# Designing a minibinder against a metallo-beta-lactamase domain

A phenylalanine on a loop near the N-terminus marks the binding site on this target, a metallo-beta-lactamase domain protein from Porphyromonas. Around it lie methionines, other aromatic residues and several charged side chains. The binder was a helical protein of 94 residues.

Target sequence: MALEVHTFSFNFVQVNTYLLVDKATREAAIIDCGCMVPAEENILSSKVEELNATPTLLIATHLHFDHVWGVPFAAQKWGLTPRAHRVEIEKMPPFEEQMRAFGMPPMPERHDLPYQPFETGDRLKLGETLLEVLFVPGHTPGHVAFYEPQQHLLFAGDVLFAGGDIGRTDLPGGSYTTLINSIKTQLMPLDDDTIVYSGHGPQSTIGFERRANSYIQ

Starting binder: MARGRFTREQVERAGEAAEALGDDKLEELAVRLLDAVDDDQLMGLMFWLFMIKDFKEQGDEESYRRYLEQVRDFVRELLRTTFGEEAARLLDDR

All structures and binding effects here were computed and would need experimental confirmation. Each variant was made from, and compared with, the best design so far, called the incumbent. Mutations always refer to the binder.

## 1. D38S

The D38S variant was predicted to leave the binder about as able to bind the target. Neither aspartate nor serine at this loop position made steady contact with the target, and the starting design remained the incumbent.

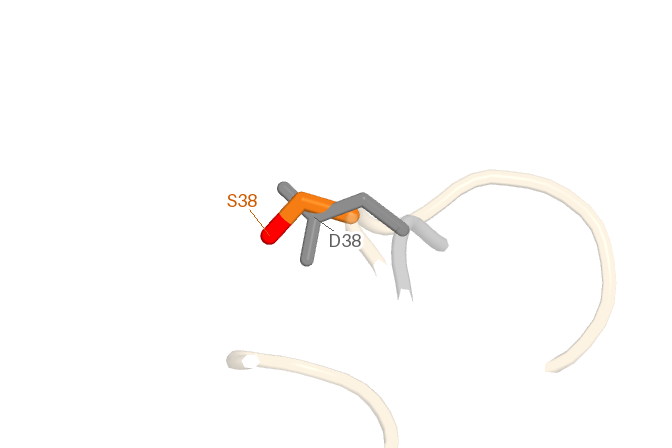
D38S, with no target residue near enough to draw; close-ups show old side chains in gray, new ones in orange and target residues in blue. Throughout, dashed lines are the polar contacts of just the one model drawn; a bond that most other predictions lack is treated as absent in the text.

## 2. M43W

Variant M43W was computed to be affinity-lowering. In helix 3, the binder's M43 had packed against target F12, F65, F102 and M104, whereas the tryptophan variant could not be placed reliably on the target. A flexible methionine can bend to fit among aromatic rings, and the rigid indole was probably too bulky. The mutation was discarded.

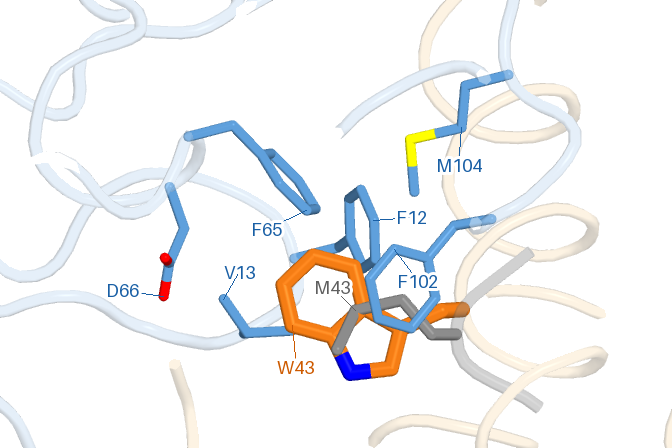
M43W with target F12, V13, F65, D66, F102 and M104.

## 3. Q10L+D40E

The expectation for Q10L+D40E was weaker binding. The binder's Q10, in helix 1, had hydrogen-bonded to target Q14 and the backbone of F12. Leucine cannot form such bonds and only grazed F12. In helix 3, glutamate kept the aspartate's packing on target F102 but lost its salt bridge to R168. Either loss could have mattered, and new contacts at the binder's N-terminus evidently did not compensate. Neither mutation was kept.

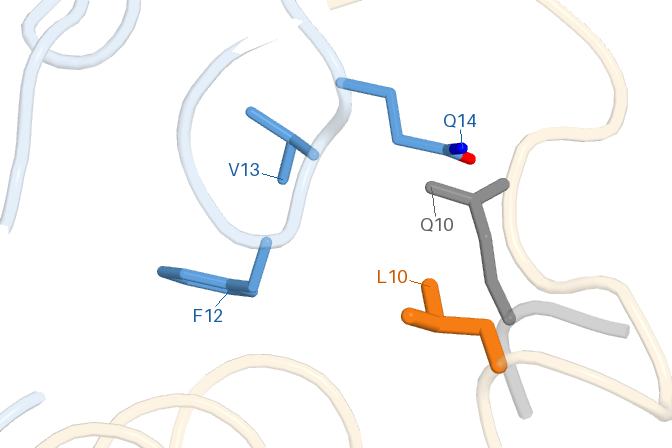
Q10L with target F12, V13 and Q14.

## 4. W48Y+D54S

W48Y+D54S seemed, in the prediction, to enhance affinity greatly. Both positions lie in helix 3. Tyrosine preserved the tryptophan's packing on target P105 but gave up a hydrogen bond to the G103 backbone, while serine, like aspartate, rested against target V37. The binder shifted its pose, and its M1 reached target F65, D66 and F102.

A smaller ring may have let the helix settle differently, and removing a charge beside a valine may have made burial easier, but the two effects could not be separated. This variant became the incumbent.

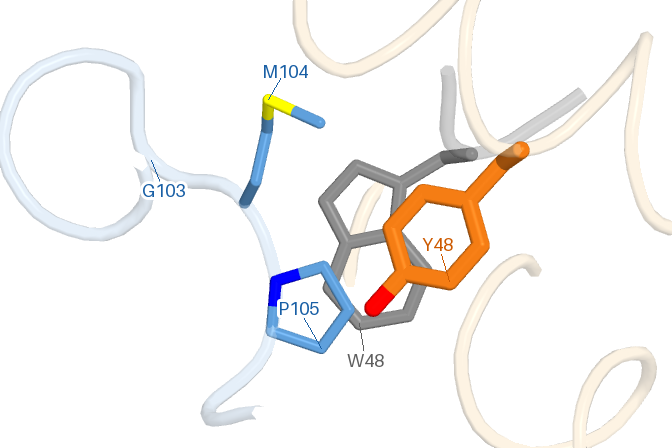
W48Y with target G103, M104 and P105.

## 5. D24P+V71I

When D24P+V71I was put into the binder, predicted affinity held roughly steady. Position 24 in helix 2 and position 71 in helix 4 had no lasting target contact before or after. Elsewhere, the binder gained packing on target M107 and P105 and lost some on N11, M36 and V37, perhaps an even trade. The incumbent stayed.

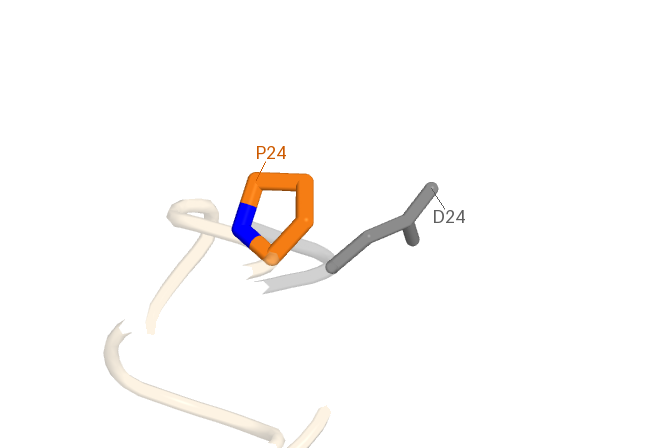
D24P, with no target residue close enough to draw.

## 6. T81E

The T81E variant bound about the same in the model. The mutation added a negative charge to helix 4, at a position where neither side chain engaged the target. It was not carried forward.

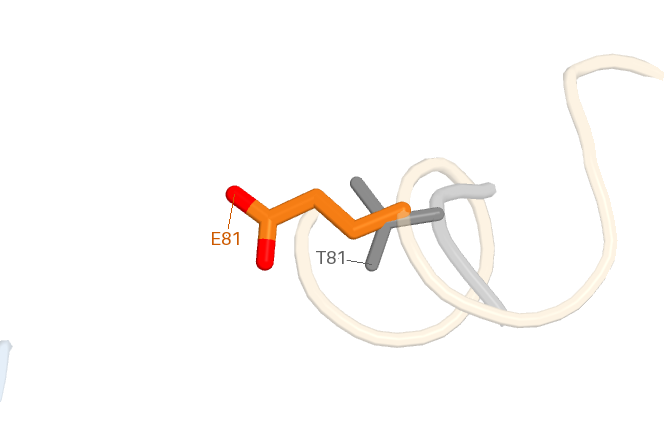
T81E, with no target residue within drawing distance.

## 7. L34F

The L34F variant was predicted to leave the binder better able to bind the target. Neither leucine nor phenylalanine at this helix 2 position touched the target steadily, but the binder's Q10 gained a hydrogen bond to the backbone of target V13. The larger side chain may have adjusted the packing of the binder's own helices, although the contacts did not establish this. L34F joined the incumbent.

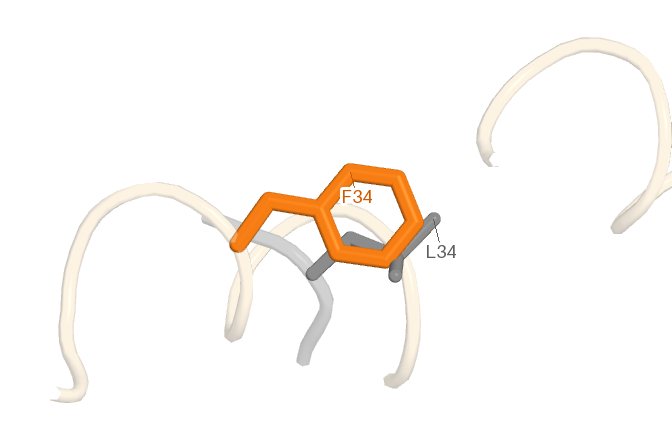
L34F, with no target residue near enough to show.

## 8. Q58E

Variant Q58E was computed to be affinity-preserving. Glutamine and glutamate have nearly the same shape, and both packed from helix 3 against target P38. That contact apparently tolerated the added charge. The incumbent retained glutamine.

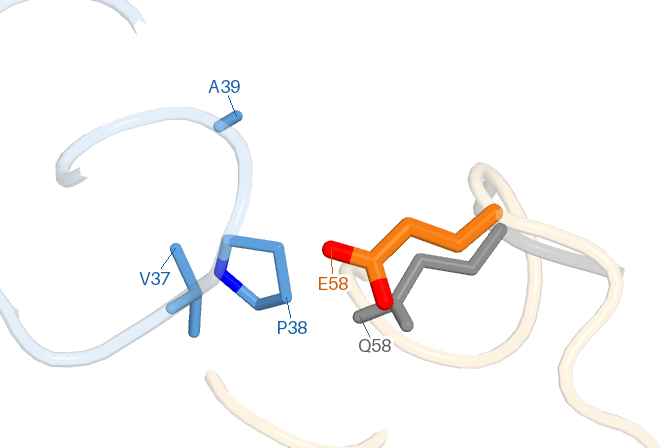
Q58E with target V37, P38 and A39.

## 9. R13K+F47R

R13K+F47R was expected to weaken binding severely. The binder's R13, in helix 1, had rested on target Q14. Its F47, in helix 3, had occupied a hydrophobic pocket formed by target F12, M36, W69, M99, M104 and P105. The variant had no dependable modelled pose. Forcing a charged arginine into that pocket was the likelier cause, since R13K conserved charge, but neither mutation was tested alone. Both were discarded.

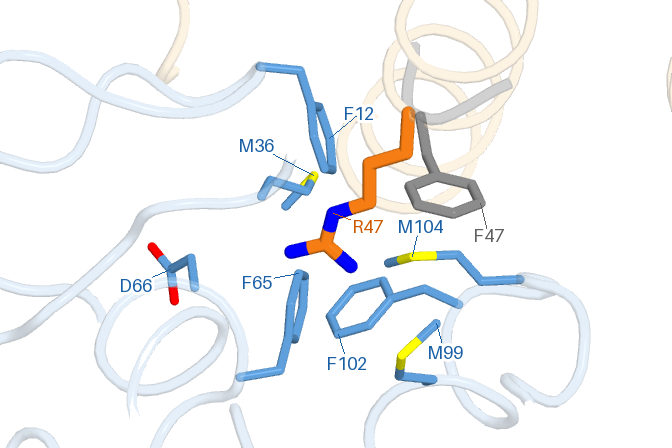
F47R, with the variant laid onto the earlier design's pose, beside target F12, M36, F65, D66, M99, F102 and M104.

## 10. D40N+M46R

D40N+M46R seemed to diminish predicted affinity sharply. In the incumbent, the binder's D40 packed on target F102; asparagine kept that contact and added a hydrogen bond to R168. Further along helix 3, arginine still touched target F12, as methionine had, but brought a charge to a nonpolar surface.

The binder's A2 also lost its hold on target F161 and R168. Together the mutations made the binder more positive near R168, which may have unsettled its N-terminus. The pair was rejected.

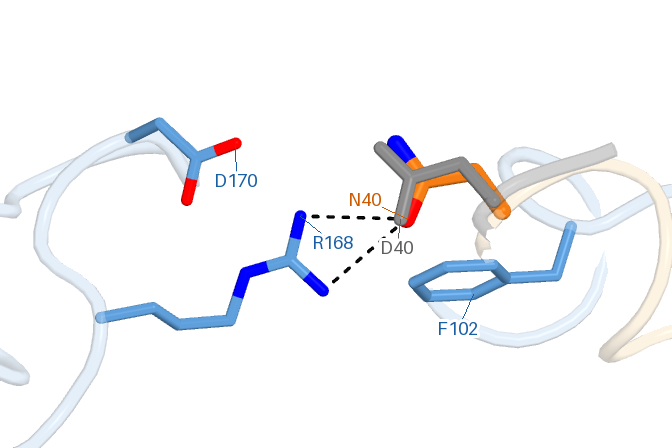
D40N with target F102, R168 and D170.

## 11. R13A+F50A

With R13A+F50A in the binder, computed affinity fell. Alanine at position 13 no longer reached target Q14. In helix 3, the binder's F50 had spanned target N11, F12, M36 and V37, whereas alanine merely brushed F12 and M36. Losing this broad aromatic cover was a plausible cause, though the shortened position 13 and lost contacts at the binder's M1 may have contributed. The incumbent was unchanged.

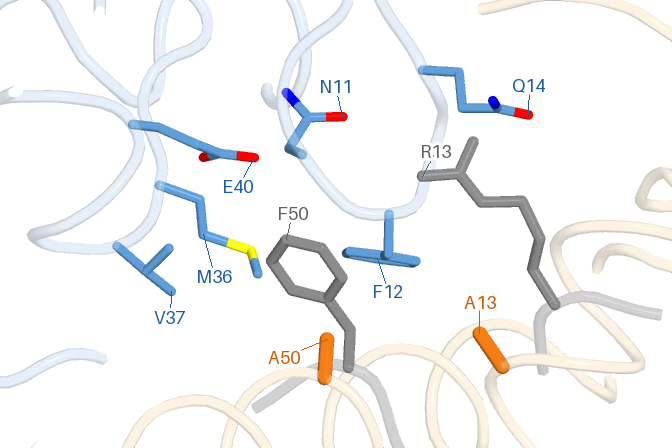
F50A and R13A with target N11, F12, Q14, M36, V37 and E40.

## 12. F47H

The F47H variant bound far worse in the model. Histidine kept most of the phenylalanine's pocket contacts but lost target M36, and the binder's neighbouring F50 let go of target N11, M36 and V37. An imidazole is smaller and more polar than a phenyl ring, and its nitrogens are costly to bury without hydrogen-bond partners. This single mutation suggested, in agreement with the arginine variant, that the pocket needed a nonpolar occupant. F47 was retained.

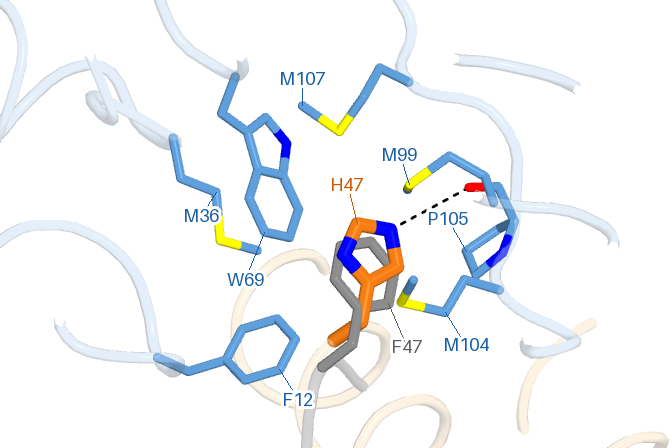
F47H with target F12, M36, W69, M99, M104, P105 and M107.

## 13. D38S

This time, the D38S variant was predicted to leave the binder better able to bind the target. The loop residue again made no steady target contact, and the only change elsewhere was that the binder's F6 stopped packing on target V13. The contacts did not explain the gain. The same mutation had been neutral before W48Y, D54S and L34F were present, so its effect may have depended on that background. It entered the incumbent.

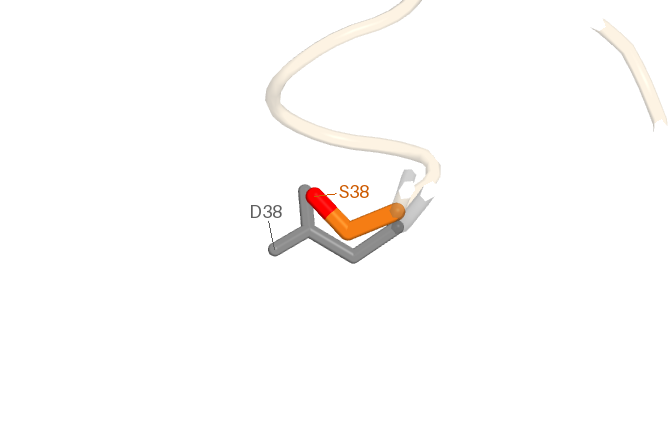
D38S, with no target residue close enough to show.

## 14. A2N+F50L

Variant A2N+F50L was computed to be strongly affinity-lowering. In the binder's N-terminal loop, A2 had nestled against target D158, F161 and H200 and formed a backbone-to-backbone hydrogen bond with R168. The larger, polar asparagine kept only a faint contact with R168. At position 50, leucine reached target F12 but not N11, M36 or V37. Two separate patches were thus eroded, and the loss could not be assigned to either alone. Neither mutation was adopted.

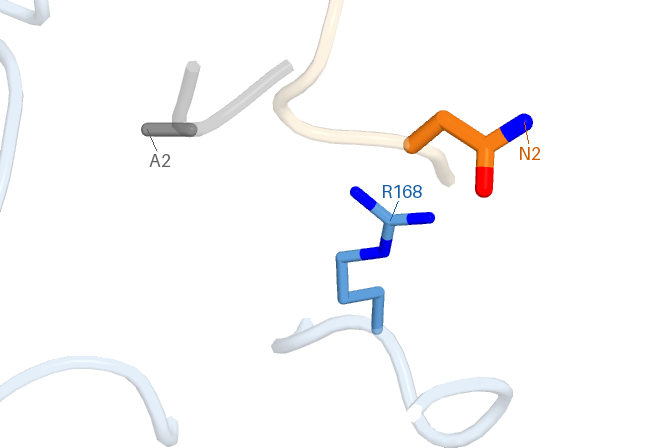
A2N beside target R168, with the old binder laid onto the new pose.

## 15. G44S

G44S was expected to weaken binding greatly. The binder's G44, in helix 3, had formed a backbone-to-backbone hydrogen bond with target F102. Serine still bonded to the F102 backbone, but the main-chain pairing was gone, as were the contacts of binder A2 with target D158 and binder Q10 with target Q14. Glycine presumably allowed an approach so close that even a small side chain displaced the helix. The incumbent kept G44.

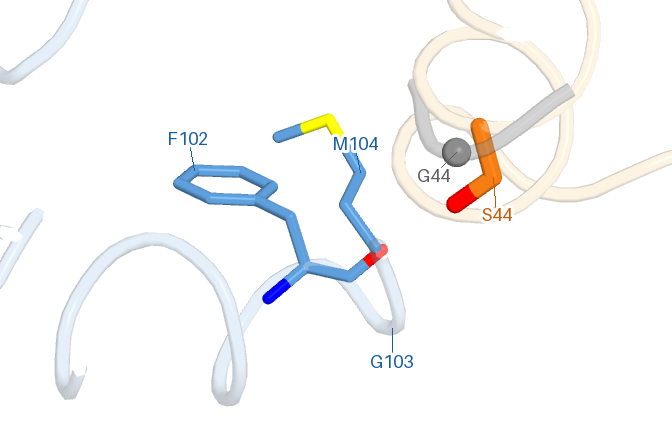
G44S with target F102, G103 and M104.

## The overall best design

The best design was variant 13, carrying L34F+D38S+W48Y+D54S. It was predicted to bind far better than the starting design, with a confidently modelled interface.

Final binder: MARGRFTREQVERAGEAAEALGDDKLEELAVRLFDAVSDDQLMGLMFYLFMIKSFKEQGDEESYRRYLEQVRDFVRELLRTTFGEEAARLLDDR

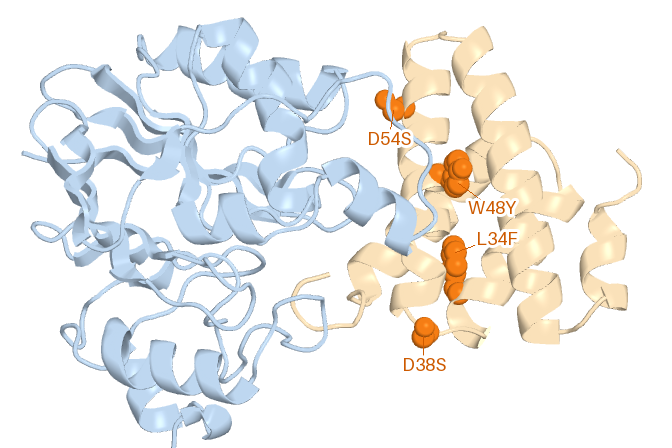
The whole final complex, with the target pale blue, the binder pale orange and side chains that differ from the start as orange spheres.

## What the target wanted from a binder

The predictions favored a hydrophobic face on binder helix 3. It needed phenylalanine at 47 for the pocket around target M36, W69 and M99, flexible methionine at 43, and glycine at 44 against target F102. Evidence from paired mutations also supported phenylalanine at 50 and methionine at 46, both covering target F12. Tyrosine at 48 and serine at 54 were favored together, against target P105 and V37.

Around this core, the best model placed a small alanine at binder position 2 beside target F161 and H200, a hydrogen-bonding glutamine at 10 beside target V13 and Q14, and aspartate at 40 opposite target R168. Away from the interface, F34 and S38 helped in the backgrounds where they were adopted. The predictions argued against polar or charged groups at 47, added bulk at 43 or 44 and, less certainly, a smaller side chain at 50, a positive charge at 46 or a larger residue at 2.